Designing a minibinder against a Hyphomicrobiales N-acetyltransferase domain

The surface covered by this 65-residue minibinder was a helical patch on an N-acetyltransferase domain-containing protein from Hyphomicrobiales. Small alanines and other nonpolar side chains lay there among charged and polar ones. Nothing was tested at the bench: all structures and all effects on binding came from computational prediction.

Target sequence: MIASSPRLIFEAMETRHAPHFYALNNDPQVMQYFPSTLDHAATDAFIARVMAHRAAHGFGLETVFLADTGAFAGFICLLTADFAAPFTPAVEIGWRLMPQVWGRGLAPEGARAALAFGFGELGLEEIVSFTAKSNIASIRVMQKIGMHHRPEDDFDHPALAAGDRLRRHVLYRMRAADFENFSHINET

Starting binder: MDLRDFFTESQLKIIENLLKFKDKDSGTMELAGIKVPFKNKKQYEKIFKDLYDYFVAIVERKLKE

In silico complex, binder last:
Amino acid sequence: MIASSPRLIFEAMETRHAPHFYALNNDPQVMQYFPSTLDHAATDAFIARVMAHRAAHGFGLETVFLADTGAFAGFICLLTADFAAPFTPAVEIGWRLMPQVWGRGLAPEGARAALAFGFGELGLEEIVSFTAKSNIASIRVMQKIGMHHRPEDDFDHPALAAGDRLRRHVLYRMRAADFENFSHINET
Amino acid sequence: MDLRDFFTESQLKIIENLLKFKDKDSGTMELAGIKVPFKNKKQYEKIFKDLYDYFVAIVERKLKE
Repeated sequence: MIASSPRLIFEAMETRHAPHFYALNNDPQVMQYFPSTLDHAATDAFIARVMAHRAAHGFGLETVFLADTGAFAGFICLLTADFAAPFTPAVEIGWRLMPQVWGRGLAPEGARAALAFGFGELGLEEIVSFTAKSNIASIRVMQKIGMHHRPEDDFDHPALAAGDRLRRHVLYRMRAADFENFSHINET
Repeated sequence: MDLRDFFTESQLKIIENLLKFKDKDSGTMELAGIKVPFKNKKQYEKIFKDLYDYFVAIVERKLKE
């Protein structure tokens, strides 16, 4: 389990969280860098896959709440990526937050807590993150948490058709040693 | 009552794959495209309960429609 941060509480995703995910995944602002929003049936499929991932690997997607109010903030995840690409298999970090909490530094705060869990408790040597090249907001989070980008690591996501506006992705990486050094710098 | 009234074909496949292993002491299930191993009945029962509770929530939602 990801340890709480100053403003965020993490819970392993549970069935009772489903209404939150219906709202999150149906929000067009939230989903603008995905092919479409998700209806209830598509969100149910997402939830079942997340539950199966945790059963298989012992980690996965965690539901995020504001520590002061208990309000749903979104999710932060560590997930296996095993689609056909030069960098896979890998463990990816991802986040999806409600618009109501954007612009407060919560994604970097939560992502740092997830990286600490991944490198510490899970003993991972490397964590990756990837997104559509146009997703500037998520790229800024990757940079703020100390992940590194090389242009030669850019890739076309194999699940997206040639010419799809989202197909070209950037790949960011972080090794465990880089996380330790970066965490001390950002605490100051 | 027909399960197809409540579940998609992919959800029905998850249910089928869970039930194939209910009498096994160990194995590897395919759930939502993910290979999910279990080494004992306790692990199986936890996986089953978590997904069962979720499927109950789907039925409850459908009954409100």

At the outset, the binder's second strand and a nearby loop covered the target from Arg49 to Ala56. Its second helix ran from the target's Ala55 past Met51 and Asp44 to Tyr22. Each trial made one edit to the template, meaning the best design so far.

Trial 1. Changing the binder's isoleucine 47 to methionine gave a far poorer predicted binder. Ile47, in the second helix, had rested against the target's Ala55, whereas the variant could not be placed reliably on the target. A compact, branched side chain may have fitted this spot better than a long, flexible one. The edit was dropped.

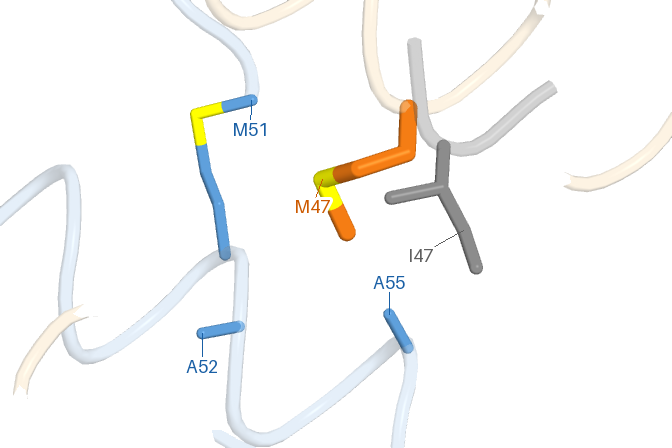
Isoleucine 47 to methionine near Met51, Ala52 and Ala55, with the old side chain gray, the new one orange and target residues blue. These views use one predicted model apiece and draw its polar contacts as dashes; the description keeps to bonds found in a majority of the models.

Trial 2. With alanine 57 changed to methionine, predicted affinity was higher. From the second helix, the alanine had only grazed the target's Thr15. Methionine reached the target's Ala18, and that added nonpolar contact probably explained the gain, although the binder's Arg61 no longer lay snugly against the target's Tyr22. This design became the template.

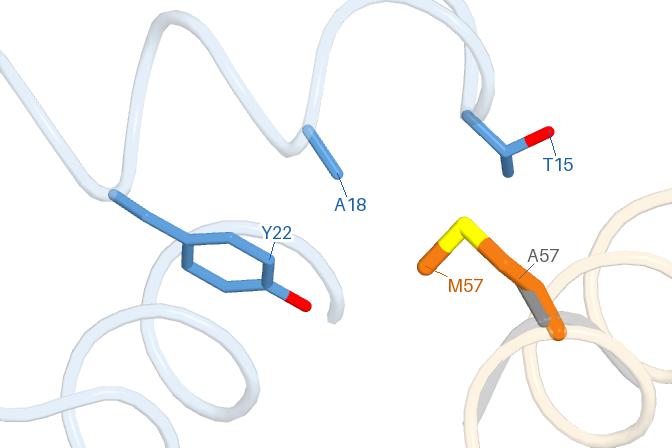
Alanine 57 to methionine, with the target's Thr15, Ala18 and Tyr22.

Trial 3. The edit of isoleucine 34 to proline scored far below the template and was discarded. Ile34, in the second strand, had nestled against the target's Arg49, Ala52 and His53; with proline, no dependable bound arrangement emerged. Proline has less nonpolar reach and lacks the backbone NH used in strand pairing, so both the contact and the strand may have suffered.

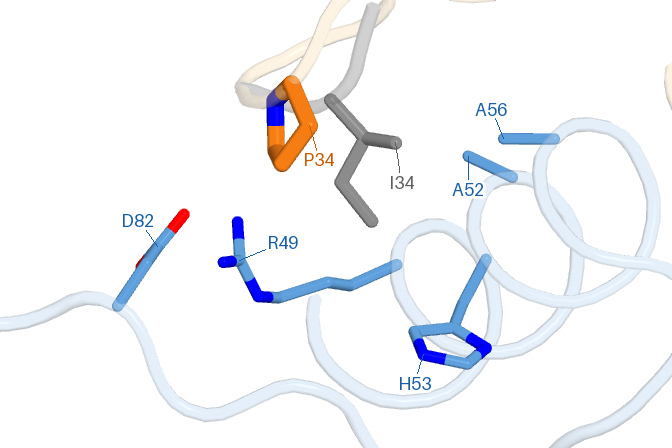
Isoleucine 34 to proline, overlaid on the earlier design's pose, with the target's Arg49, Ala52, His53, Ala56 and Asp82.

Trial 4. Lysine 35 to glutamate left predicted affinity about the same. Either side chain at this second-strand position only brushed the target's Ala56, which suggested that its charge mattered little to the interface. The template kept lysine.

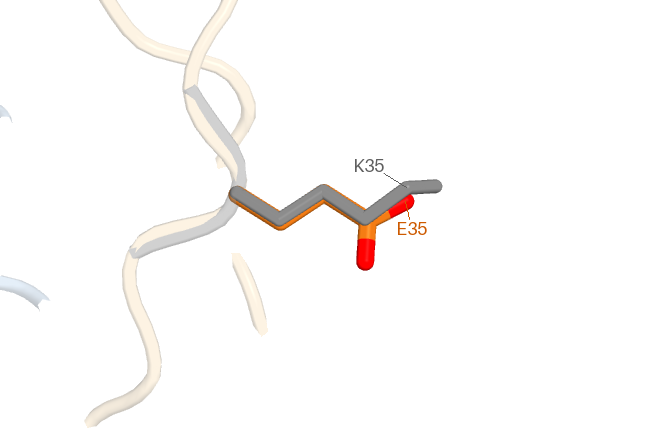
Lysine 35 to glutamate, with no target residue near enough to draw.

Trial 5. When leucine 31 was changed to isoleucine, the design scored level with the template. This first-strand residue went from a glancing contact with the target's Ala52 to a firmer one, and the binder's Ala32 gained contact with the target's Ala48. These additions brought no clear predicted benefit, and leucine stayed.

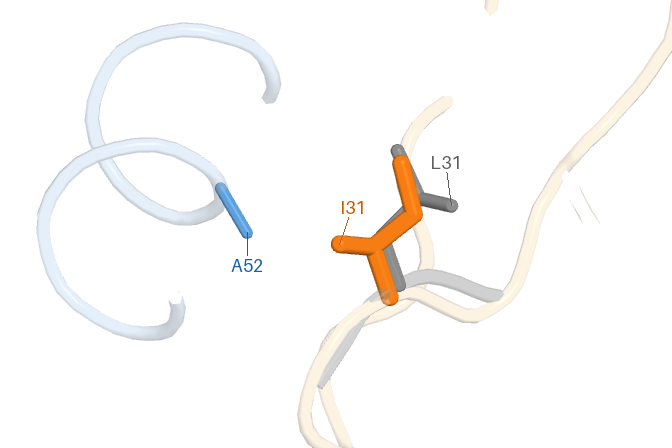
Leucine 31 to isoleucine beside the target's Ala52.

Trial 6. Isoleucine 34 to aspartate was expected to make a much weaker binder. The isoleucine's fit against the target's Arg49, Ala52 and His53 gave way to an uncertain placement of the whole binder. Although aspartate can pair with arginine, this site apparently called for a nonpolar group, and burying a charge is costly. Isoleucine was retained.

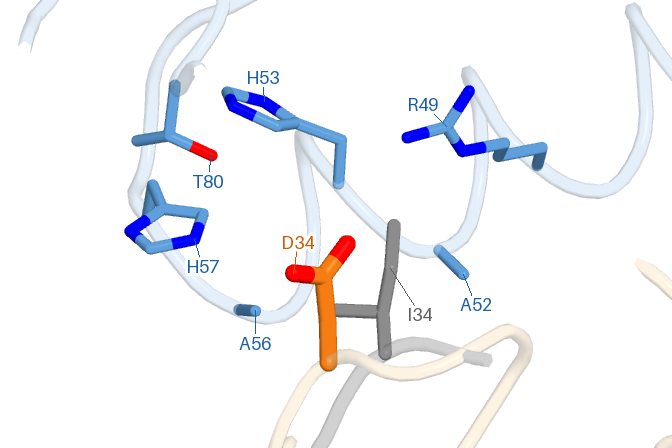
Isoleucine 34 to aspartate, with the target's Arg49, Ala52, His53, Ala56, His57 and Thr80.

Trial 7. Predicted affinity was lower after the edit of arginine 61 to methionine. Near the end of the second helix, Arg61 had formed a salt bridge with the target's Asp44, donated a hydrogen bond to Tyr22 and leaned on His40. Methionine merely skimmed Tyr22. Being uncharged and unable to donate a hydrogen bond, it seemed ill suited to this polar corner and was not kept.

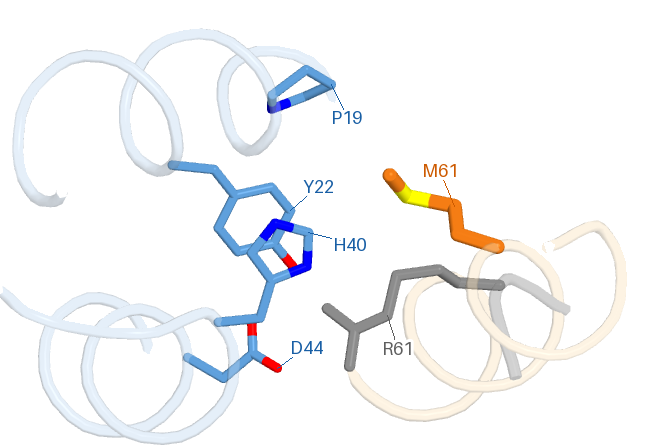
Arginine 61 to methionine, with the target's Pro19, Tyr22, His40 and Asp44.

Trial 8. Changing isoleucine 34 to threonine produced a far poorer predicted binder, which was set aside. Once more, the contacts with the target's Arg49, Ala52 and His53 were replaced by no trustworthy complex. Threonine shares isoleucine's branching and suits strands, but it is smaller and polar. Together with proline and aspartate, it pointed to a need for nonpolar bulk here.

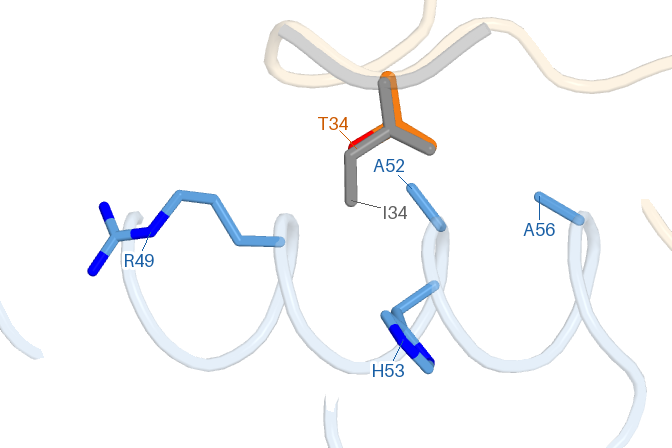
Isoleucine 34 to threonine, with the target's Arg49, Ala52, His53 and Ala56.

Trial 9. Alanine 32 to glutamine scored below the template. The loop alanine had touched the target's Arg49 and hydrogen-bonded to it through the binder's backbone. Glutamine kept both interactions, bonded to the backbone of the target's Ala45 and met Ala48, which the binder's Leu51 and Phe55 now also reached. However, the binder's Met57 lost the target's Ala18, and its Arg61 lost His40. The larger residue may have shifted the binder at the expense of those contacts, and alanine remained.

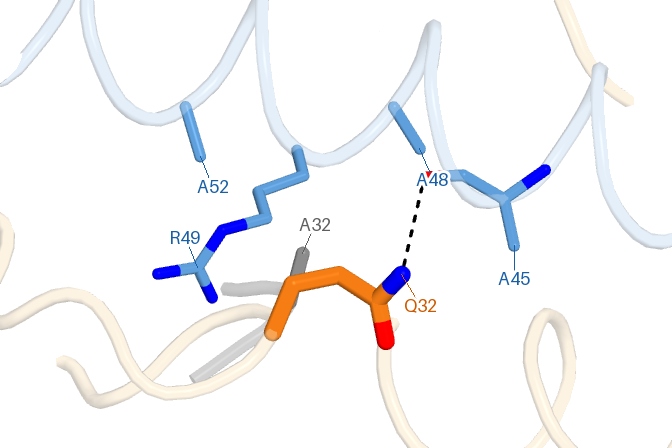
Alanine 32 to glutamine, with the target's Ala45, Ala48, Arg49 and Ala52.

Trial 10. With aspartate 50 changed to isoleucine, predicted affinity was much lower. Asp50, in the second helix, had made only faint contact with the target's Thr15 and Met51, yet the variant had no reliable position on the target. Such light contacts did not explain so large a loss. The edit was abandoned.

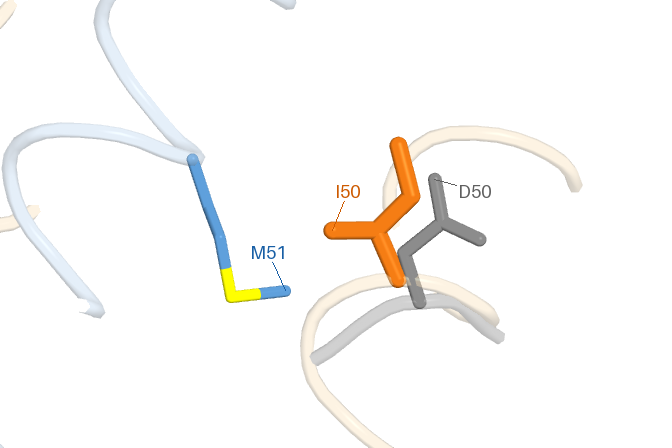
Aspartate 50 to isoleucine, overlaid on the earlier design's pose, with the target's Met51.

Trial 11. Arginine 61 to leucine scored far below the template, so arginine stayed. Like methionine, leucine only grazed the target's Tyr22, giving up the hydrogen bond there, the contact with His40 and the salt bridge with Asp44. Both results suggested a need for arginine's long, charged side chain, though the contacts did not show why leucine fared worse.

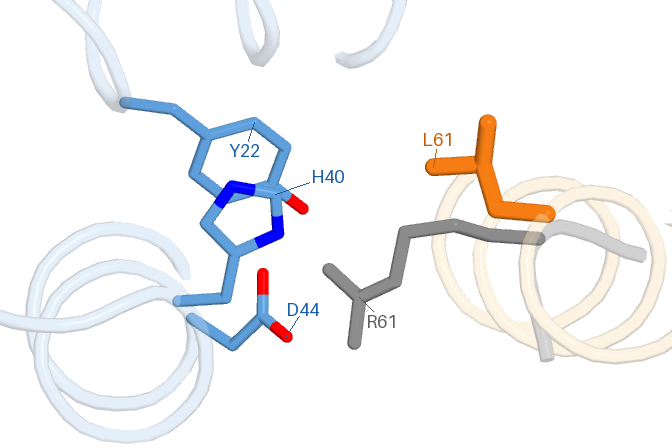
Arginine 61 to leucine, with the target's Tyr22, His40 and Asp44.

Trial 12. Changing asparagine 17 to glutamine gave a better predicted binder. Neither residue, in the first helix, made lasting contact with the target, so the interface offered no explanation. Glutamine generally favors helices more than asparagine does and may have steadied the binder's fold. The edit joined Met57 in the template.

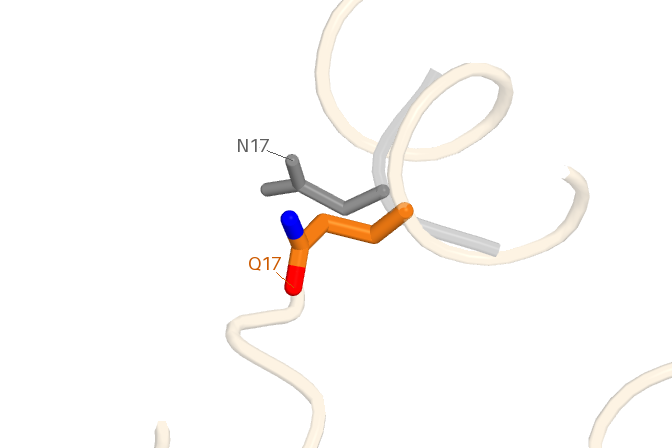
Asparagine 17 to glutamine, with no target residue close enough to appear.

Trial 13. Glutamate 60 to lysine made no appreciable difference to predicted affinity. This second-helix position had no persistent contact with the target before or after, which was probably why reversing its charge was tolerated. The template was unchanged.

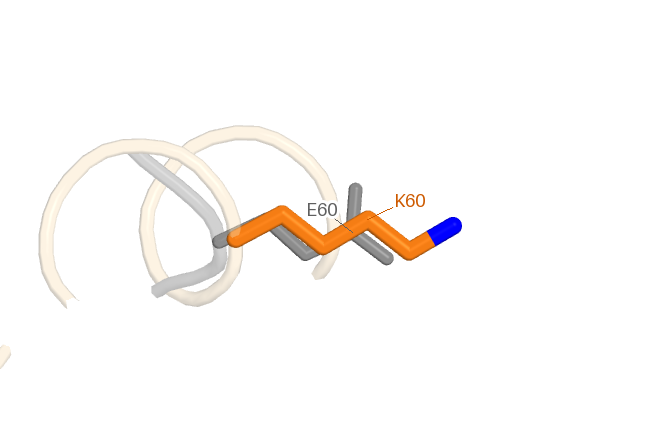
Glutamate 60 to lysine, with no target residue within drawing range.

Trial 14. After the edit of aspartate 50 to glutamine, the design scored about even with the template. Glutamine brushed the target's Thr15 and Met51 as aspartate had, and the binder's Tyr54 gained a backbone hydrogen bond with Thr15. Set beside the isoleucine result, this suggested that the position preferred a polar side chain, charged or not. Aspartate was kept.

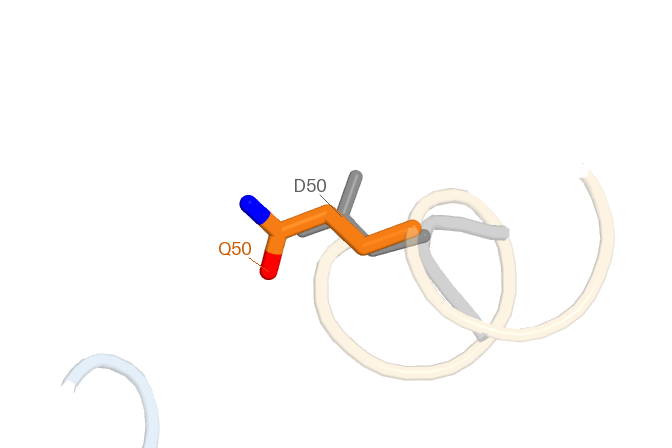
Aspartate 50 to glutamine, with no target residue near enough to be shown.

Trial 15. Leucine 51 to phenylalanine was expected to give a much stronger binder. From the second helix, leucine had met only the target's Met51, while the ring also covered Ala48 and Ala52. Alanines leave room on a helix surface, and the broad aromatic group plausibly filled it. The binder's Ala32 and Tyr54 also gained contact with Ala48. Tyr54 left the target's Thr15, and its hydrogen bond moved from the side chain of Asp44 to that residue's backbone. This design became the template.

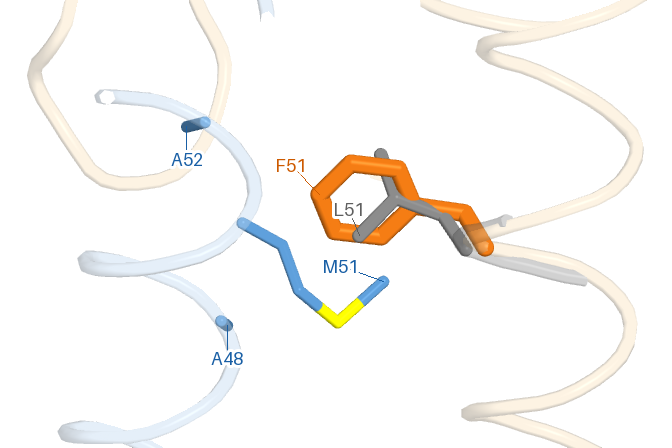
Leucine 51 to phenylalanine, with the target's Ala48, Met51 and Ala52.

Trial 16. Predicted affinity was essentially unchanged by tyrosine 54 to phenylalanine. Both rings, projecting from the second helix, lay against the target's Asp44, Ile47, Ala48 and Met51. Only the hydrogen bond to the Asp44 backbone disappeared, implying that the hydroxyl contributed little. Tyrosine stayed in place.

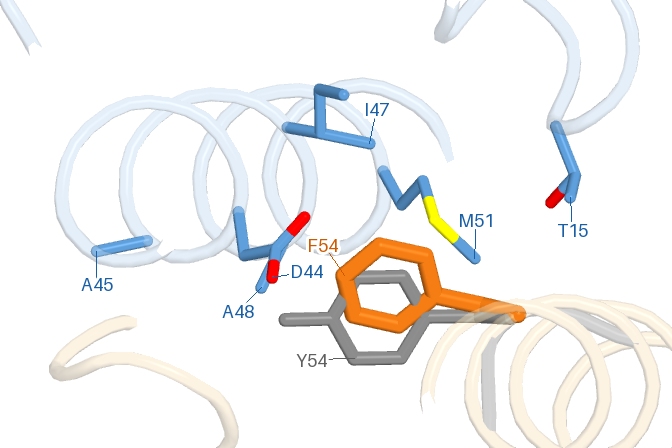
Tyrosine 54 to phenylalanine, with the target's Thr15, Asp44, Ala45, Ile47, Ala48 and Met51.

Trial 17. Tyrosine 54 to serine yielded a far poorer predicted binder and was not adopted. Serine still reached the target's Met51 but lost Asp44, Ile47 and Ala48, along with the hydrogen bond. Since phenylalanine had been tolerated, the missing ring was the likely cause.

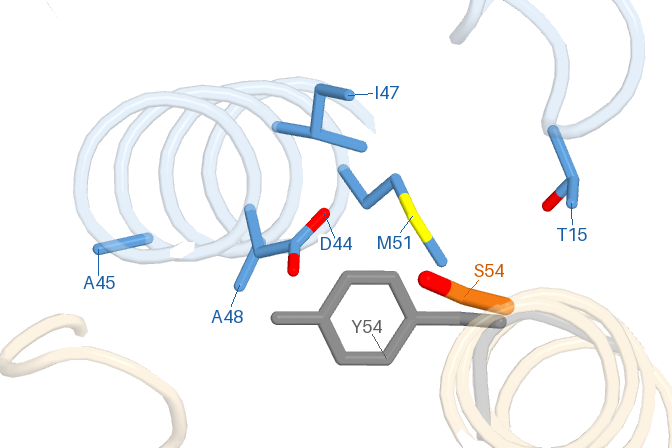
Tyrosine 54 to serine, with the target's Thr15, Asp44, Ala45, Ile47, Ala48 and Met51.

The best design overall was the template from trial 15, which carried alanine 57 to methionine, asparagine 17 to glutamine and leucine 51 to phenylalanine. Its predicted affinity was far higher than that of the starting binder, and its interface was modelled with confidence.

Final binder: MDLRDFFTESQLKIIEQLLKFKDKDSGTMELAGIKVPFKNKKQYEKIFKDFYDYFVMIVERKLKE

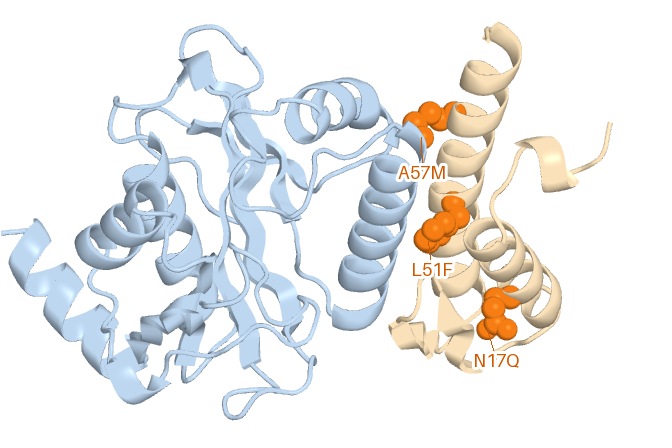
The whole final complex, with the target pale blue, the binder pale orange and the side chains that differ from the start as orange spheres.

The predictions favored nonpolar cover along the target's alanine-rich helix. That meant aromatic rings at binder positions 51 and 54, over the target's Asp44 to Ala52, and isoleucines at binder positions 34 and 47, against Arg49, Ala52 and His53 and against Ala55, respectively. The binder's Val36 and Pro37 continued the cover to the target's Ala56 but were never varied. Toward the other end, the predictions favored a long nonpolar residue at binder position 57, reaching the target's Thr15 and Ala18, and arginine at 61 for the target's Asp44, Tyr22 and His40. Away from the interface, glutamine was preferred to asparagine at binder position 17.

On the binder, the predictions argued against proline or small polar residues at 34, methionine at 47, glutamine at 32, isoleucine at 50, losing the ring at 54 and nonpolar replacements at 61.